Engineer: The site's most distinctive residue is a target glutamate that the antibody's light chain grips with a serine and a tyrosine. The target is a cupin domain protein from the PVC group of bacteria: MVTISVNVICCDDSADKYSQLVVVDMDPAHIDTLVVDTMEQKIEANAERGLHNAAHHDEHGPVTYFQEVHAGGFTVRFGKPDQLQEKFFGPGTYVAFMDDEGTGHGSLVGPEGVRRTLKVLKGHLDLKPA

The starting Fv is: VH: EVQLVQSGAEVKKPGASVKVSCKASGYTDTDDYAYWVRQAPGQGLEWIGEINLVMGLTNFNEKFKSRATLTVDTSTSTAYLELSSLRSEDTAVYYCARDPLFQYWGQGTLVTVSS VL: DIQMTQSPSSLSASVGDRVTITCKASQNVLDYLAWFQQKPGKAPKGLIRSAKRLESGVPSRFSGSGSGTDFTLTISSLQPEDFATYYCQQYAYLPYTFGQGTKVEIK

The two are predicted to dock like this:
Amino acid sequence: MVTISVNVICCDDSADKYSQLVVVDMDPAHIDTLVVDTMEQKIEANAERGLHNAAHHDEHGPVTYFQEVHAGGFTVRFGKPDQLQEKFFGPGTYVAFMDDEGTGHGSLVGPEGVRRTLKVLKGHLDLKPA
Amino acid sequence: EVQLVQSGAEVKKPGASVKVSCKASGYTDTDDYAYWVRQAPGQGLEWIGEINLVMGLTNFNEKFKSRATLTVDTSTSTAYLELSSLRSEDTAVYYCARDPLFQYWGQGTLVTVSS
Amino acid sequence: DIQMTQSPSSLSASVGDRVTITCKASQNVLDYLAWFQQKPGKAPKGLIRSAKRLESGVPSRFSGSGSGTDFTLTISSLQPEDFATYYCQQYAYLPYTFGQGTKVEIK
Repeated sequence: MVTISVNVICCDDSADKYSQLVVVDMDPAHIDTLVVDTMEQKIEANAERGLHNAAHHDEHGPVTYFQEVHAGGFTVRFGKPDQLQEKFFGPGTYVAFMDDEGTGHGSLVGPEGVRRTLKVLKGHLDLKPA
Repeated sequence: EVQLVQSGAEVKKPGASVKVSCKASGYTDTDDYAYWVRQAPGQGLEWIGEINLVMGLTNFNEKFKSRATLTVDTSTSTAYLELSSLRSEDTAVYYCARDPLFQYWGQGTLVTVSS
Repeated sequence: DIQMTQSPSSLSASVGDRVTITCKASQNVLDYLAWFQQKPGKAPKGLIRSAKRLESGVPSRFSGSGSGTDFTLTISSLQPEDFATYYCQQYAYLPYTFGQGTKVEIK
């Protein structure tokens, strides 16, 4: 079985629920069973958002926004607002957002834009070992 | 070049609703958000809310949340703001704006609420 | 909501003057701060984002500085086309909020 390495932006256990990055190995076939929507995105260079959460879906409630980067890339800022960490995600990487509470994460699309597939997954990913 | 063209001026009575349209043209790439901002006569700028053009997700300034509806028609590249239960203090120029981060603005739509 | 307070509310200046406008946030907004220019009857135009980054096509006489809660827009040598109202905006947290504006007038 071939797994993929997923970069998950999720809430930490603190009272303020800061966004954190956790890397987990996942079975792509299992991820496919969770998909409730799929869309292709091409986003212009330097598009930027401040701190925001991975919003609940109107129909499905808690969801995970699972992304595969195909070209270009984008940077995510996360952690404590006064000590934000950053990571750039380029082609061939997987990023998932499920930080639906707390202080959230920021994003900045790189100078080449980003082309990515977004899959909306029902629920949150399980980060615990089986 | 992206251009945003808004619907024409409106005159309304208190208690009515208004629906302002914002049509994008010249747009070639998927953009994430459309924004709505208003400006009362002689006053500053006030963010009303936003809608994600791909996913349909909305966020509102709490002040408007109970009275504002944001929608998008992807087939016509048109975003809409509907504001209900109008009051005289809702008299303002209403602007649409688009990503990246308020880079593109419509020409504005004057909505006048008077008895 | 994060309150954005600009100073001064208005100023009079001559062509060639150095103009400084300040913007104070009620909470830390990091570097998520934009500046806009608005002329009468027109939509706002973006000048600066990320506190210090000039938008494409904006003249280099405009500069931004600051982080956290205290921000400054500077026009190093005012030109005739710079007479306008200027707004700061934080976009760190929803709802996005604007300063009340600073009107720059001909002396």

Analyst: Numbering is sequential along each chain, and that glutamate is Glu48. Nothing here is measured; structures and binding outcomes alike are computed.

Engineer: In the first trial, does light Asp31Asn + Arg53Asn + Tyr91Phe weaken or strengthen binding?

Analyst: It is predicted to weaken it greatly. Light position 31 loses its salt bridge to target Arg77, and 53 its hydrogen bond to Asn46. Light Phe91 still rests against Glu48 but lacks the hydroxyl that bonded to it. These losses can't be weighed separately.

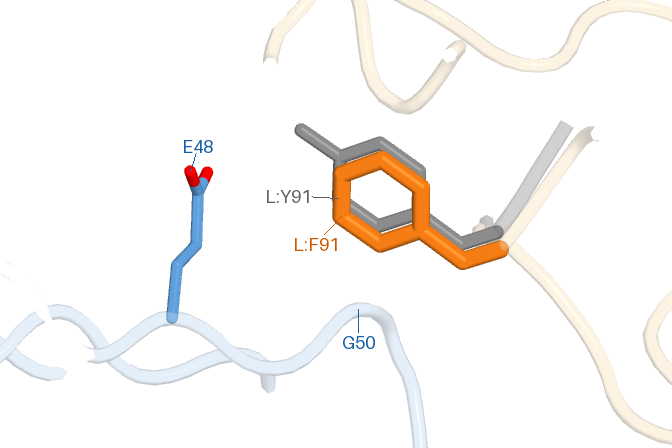
Light Tyr91Phe by Glu48 and Gly50, with the old side chain gray, the new orange and target residues blue. Throughout, dashed lines are the polar contacts of just the one model drawn; the text counts only contacts that most of the models share.

Engineer: What happens with light Asp31Glu + Tyr32His + Ser50Gly?

Analyst: Predicted binding gets much weaker. In the incumbent, our best design so far, light Asp31 and Tyr32 hold target Arg77, while light Ser50 hydrogen-bonds to Glu48. The variant has no reliable placement, so its contacts are unknown.

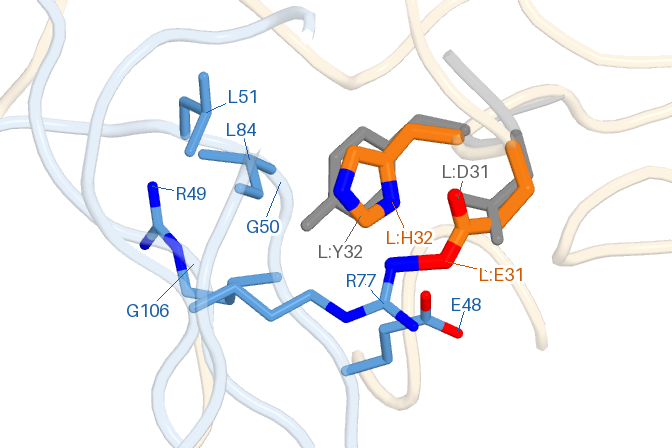
Light Tyr32His and Asp31Glu amid target Glu48, Gly50, Leu51 and Arg77.

Engineer: Would light Tyr93Trp beat the incumbent?

Analyst: Probably not; it is predicted to fall short. The larger ring keeps target Leu51 and reaches Pro81, but light Tyr32 loses its hold on Leu51. The bulk may disturb neighboring packing.

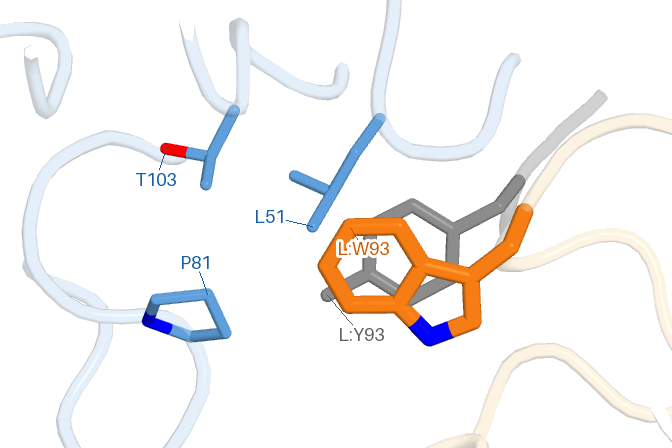
Light Tyr93Trp near target Leu51, Pro81 and Thr103.

Engineer: Is light Tyr32Pro bad news for binding?

Analyst: Yes, very bad in the prediction, with no dependable pose. Tyrosine lies against target Gly50 and Leu51 and hydrogen-bonds to Arg77. Proline has neither the aromatic ring nor the hydroxyl, and may also distort CDR-L1.

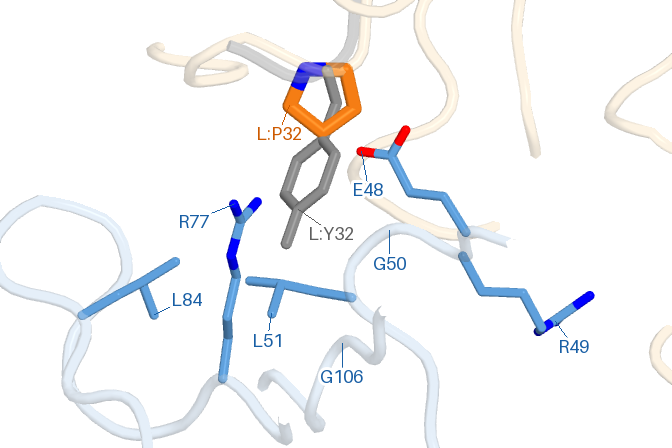
Light Tyr32Pro near target Gly50, Leu51 and Arg77.

Engineer: Is heavy Tyr35Thr + Val54Phe + light Asn28Gly a weaker or stronger partner?

Analyst: Apparently neither, as modelled. Heavy Phe54 leans on target Met39 just as valine does. Heavy 35 and light 28 give up only glancing contacts, with Arg49 and Asp82, so little seems at stake.

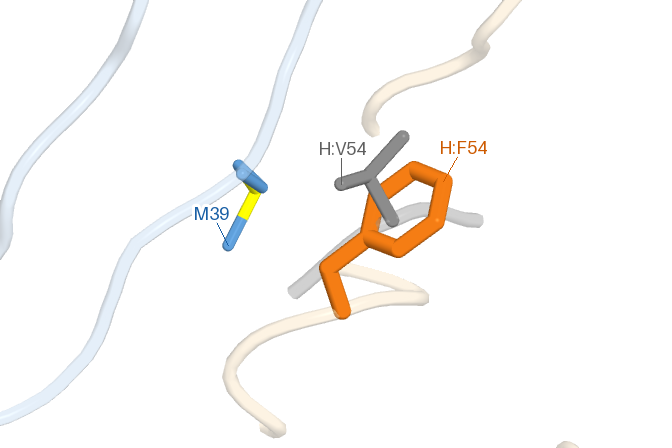
Heavy Val54Phe beside target Met39.

Engineer: Does heavy Tyr27Arg + light Arg49Ser + Tyr96Asn weaken or strengthen the association?

Analyst: It is predicted to do neither. Heavy Arg27 gains a salt bridge to target Glu44. Light framework position 49 loses its hydrogen bond to the Asn46 backbone, and light 96 stops brushing target Arg49. Gain and loss may cancel.

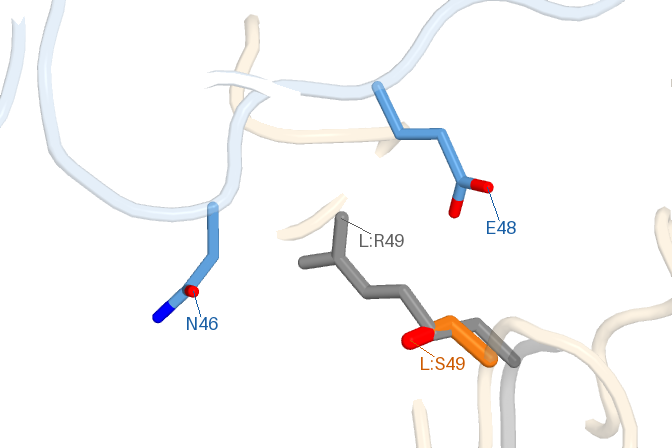
Light Arg49Ser near target Asn46 and Glu48.

Engineer: What if we go with light Tyr91Arg?

Analyst: Computed binding drops sharply. Arginine might seem a natural partner for target Glu48, yet it forms no salt bridge and merely grazes Gly50 and Leu51. The tyrosine's packing and hydrogen bond to Glu48 vanish, and light Tyr32 slips off Leu51. Fit seems to matter more than charge here.

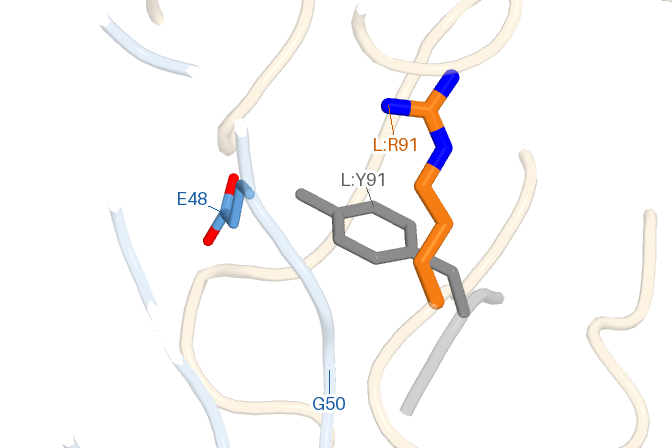
Light Tyr91Arg near target Glu48 and Gly50.

Engineer: If built, would heavy Glu50Ala outdo the incumbent?

Analyst: Probably not; it is expected to fall far short. This CDR-H2 glutamate forms a salt bridge with target Arg49, which alanine cannot reach or neutralize. As a lone replacement, it argues strongly for that charge pair.

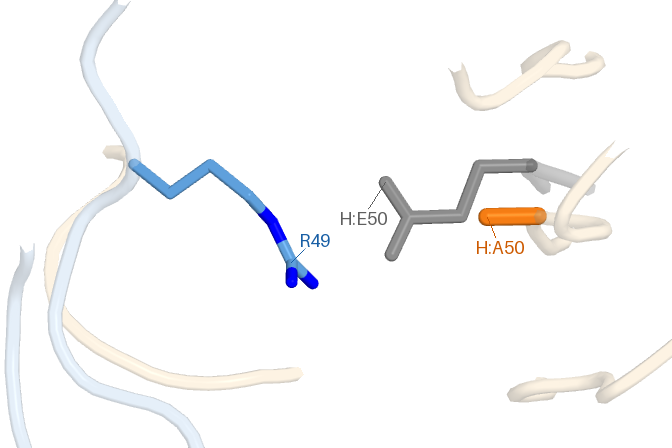
Heavy Glu50Ala opposite target Arg49.

Engineer: Does heavy Asp32Asn spell trouble?

Analyst: No, the prediction is neither good nor bad. The aspartate only skims target Ile43, and asparagine makes no lasting contact, so this CDR-H1 charge appears dispensable.

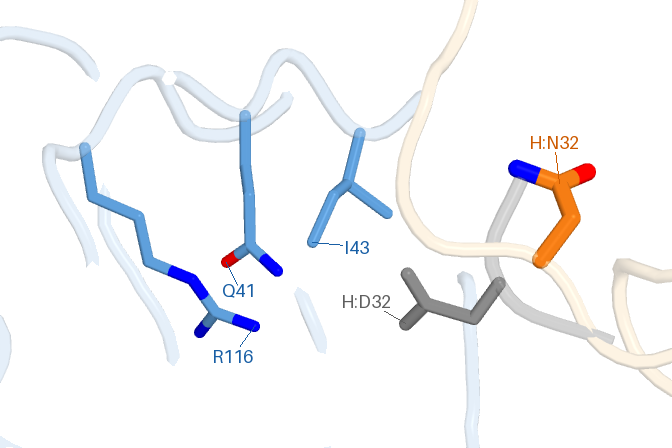
Heavy Asp32Asn near target Gln41, Ile43 and Arg116.

Engineer: Does heavy Asp32Glu + Leu57Asp + Leu101Val make a weaker or stronger partner?

Analyst: Neither, the model suggests. The longer heavy Glu32 reaches target Arg116 for a salt bridge, while Asp57 and Val101 firm up faint contacts with Ala55 and Glu48. These gains don't explain the level result, though an exposed salt bridge often adds little.

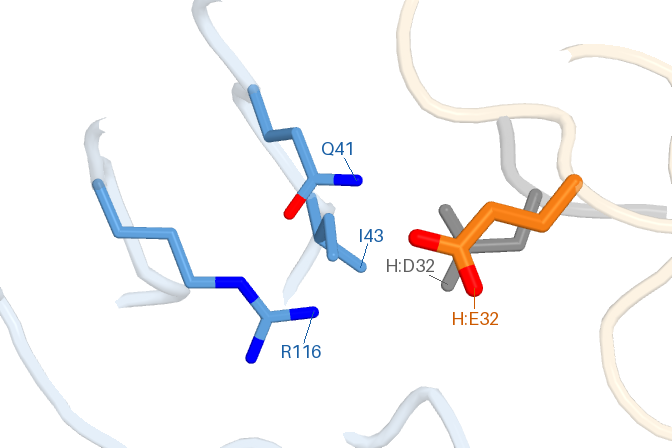
Heavy Asp32Glu near target Gln41, Ile43 and Arg116.

Engineer: Does heavy Asp29Tyr + Met55Leu + Pro100Ser weaken or strengthen binding?

Analyst: It is predicted to strengthen it, and becomes the incumbent. Heavy Asp29 sits close to the like-charged target Glu44; tyrosine removes that repulsion and spreads across Lys42, Ile43 and Glu44. Heavy Leu55 keeps Met39 and Tyr65, though not Leu118 in this pose. In CDR-H3, Ser100 retains Ala47 and adds a hydrogen bond to the Glu48 backbone, which proline cannot donate. No single replacement can take the credit.

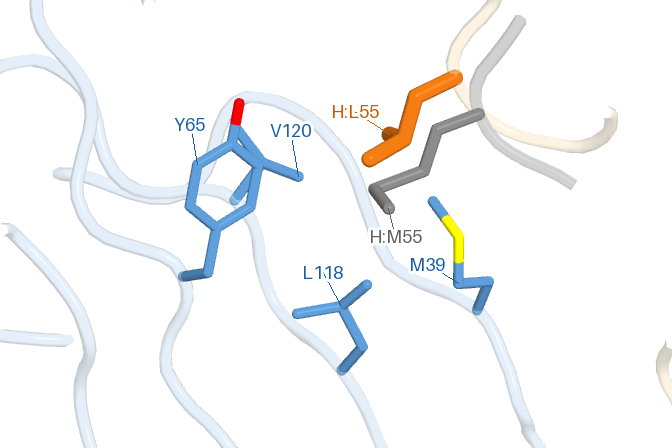
Heavy Met55Leu among target Met39, Tyr65, Leu118 and Val120.

Engineer: With those carried forward, what happens on adding heavy Gln103Arg + light Arg53Tyr + Tyr96Phe?

Analyst: Nothing really; predicted binding is roughly unchanged. Heavy 103 trades a hydrogen bond to target Glu44 for a salt bridge, and also bonds to the Ala45 backbone. Light 53 loses Asn46 and the salt bridge it makes to Glu48 in this incumbent, while light 96 stays marginal. The heavy chain's gain may offset the light chain's loss.

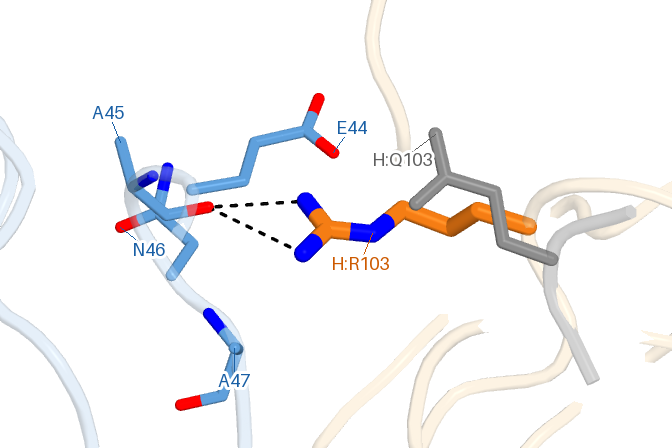
Heavy Gln103Arg beside target Glu44, Ala45, Asn46 and Ala47.

Engineer: Would heavy Leu101Thr beat the incumbent?

Analyst: Probably not; they are predicted to be even. Leucine rests on target Glu48, whereas threonine only grazes Glu44, and heavy Ser100 comes off Ala47. That packing seems to count for little.

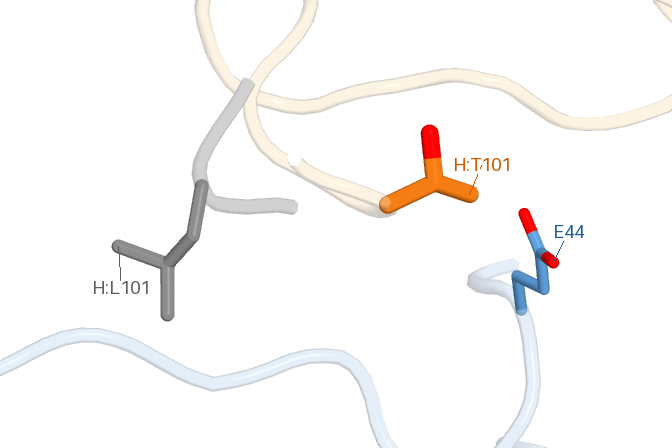
Heavy Leu101Thr near target Glu44, with the old binder laid onto the new pose.

Engineer: Is heavy Asp99Leu + Leu101Phe + light Ser50Asp bad news?

Analyst: Yes, predicted binding is far weaker. Heavy Leu99 removes a like charge near target Glu44, but Phe101 hardly meets Glu48, and heavy Ser100 loses its bond to that residue's backbone. Light Asp50 puts a negative charge beside Glu48 in place of a hydrogen bond. That repulsion is a plausible cause, though not isolated.

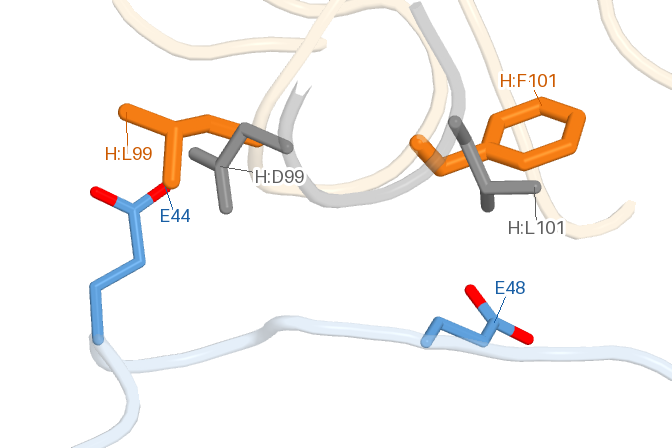
Heavy Asp99Leu and Leu101Phe near target Glu44 and Glu48.

Engineer: Is the heavy Leu57Val variant weaker or stronger?

Analyst: Apparently neither, by the prediction. Leucine brushes target Ala55 through Asp58, plus Tyr65, while the shorter valine settles on Ala55. This looks like a tolerant edge position.

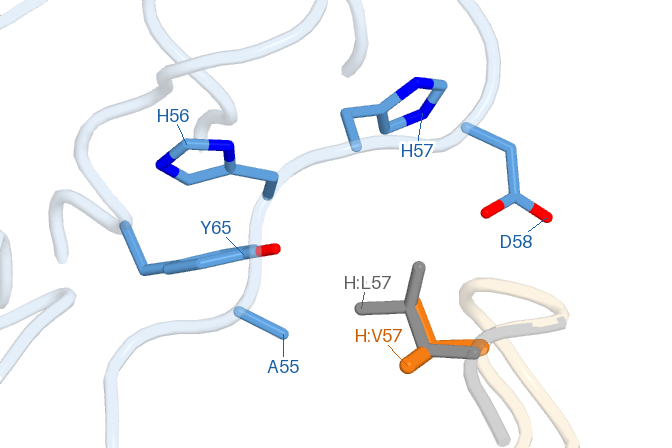
Heavy Leu57Val near target Ala55, His56, His57, Asp58 and Tyr65.

Engineer: Does heavy Val54Gln weaken or strengthen the association?

Analyst: It is predicted to strengthen it, so the replacement stays. Glutamine preserves the packing on target Met39, and its amide hydrogen-bonds to Gln41 and the Glu40 backbone. Valine and phenylalanine offer only the packing, so the polar tip probably supplies the gain.

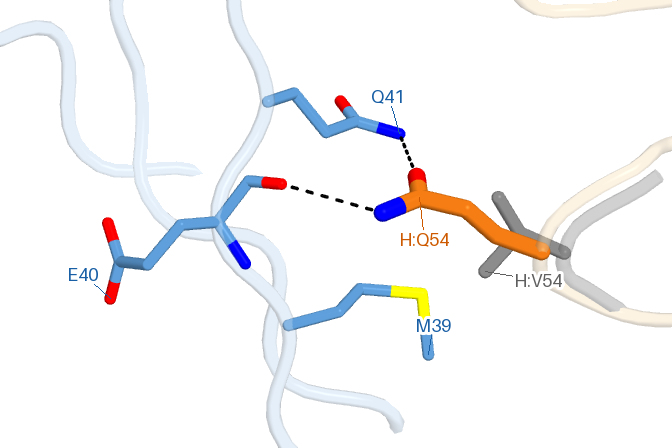
Heavy Val54Gln beside target Met39, Glu40 and Gln41.

Engineer: Which design is best overall?

Analyst: That one, with heavy Asp29Tyr + Val54Gln + Met55Leu + Pro100Ser and the original light chain. Its modelled interface is confident, and it is predicted to bind far better than the start: VH: EVQLVQSGAEVKKPGASVKVSCKASGYTYTDDYAYWVRQAPGQGLEWIGEINLQLGLTNFNEKFKSRATLTVDTSTSTAYLELSSLRSEDTAVYYCARDSLFQYWGQGTLVTVSS VL: DIQMTQSPSSLSASVGDRVTITCKASQNVLDYLAWFQQKPGKAPKGLIRSAKRLESGVPSRFSGSGSGTDFTLTISSLQPEDFATYYCQQYAYLPYTFGQGTKVEIK

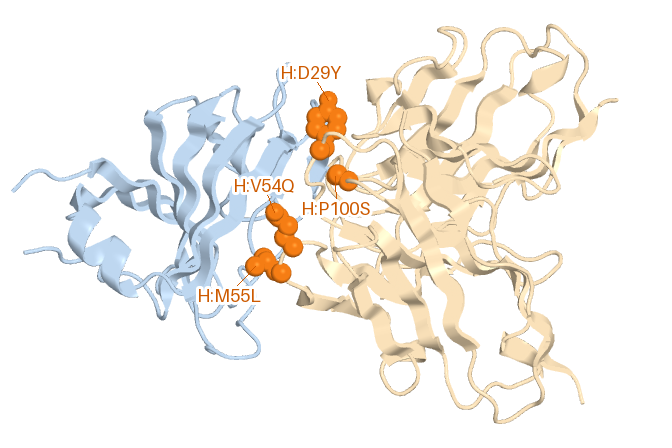
The final complex, target pale blue and binder pale orange, with side chains that differ from the start as orange spheres.

Engineer: So what does this target want from a binder?

Analyst: The predictions favor an acid at heavy 50 for target Arg49, tyrosine at light 91 for Glu48, and tyrosine at light 32 for Gly50, Leu51 and Arg77. Light Asp31 and Ser50 look worth keeping too, though they change only in groups.

Along target Met39 to Glu48, the predictions favor side chains that both pack and hydrogen-bond, most clearly heavy Gln54. As a set, they also favor an uncharged aromatic at heavy 29, a hydrophobic residue at 55 and a small donor at 100. Heavy 32, 57 and 101 seem tolerant, and variants with extra peripheral salt bridges show no net gain.

Avoid removing the heavy 50 charge, or placing proline at light 32, arginine at light 91 or tryptophan at light 93, and be wary of a new acid beside target Glu48.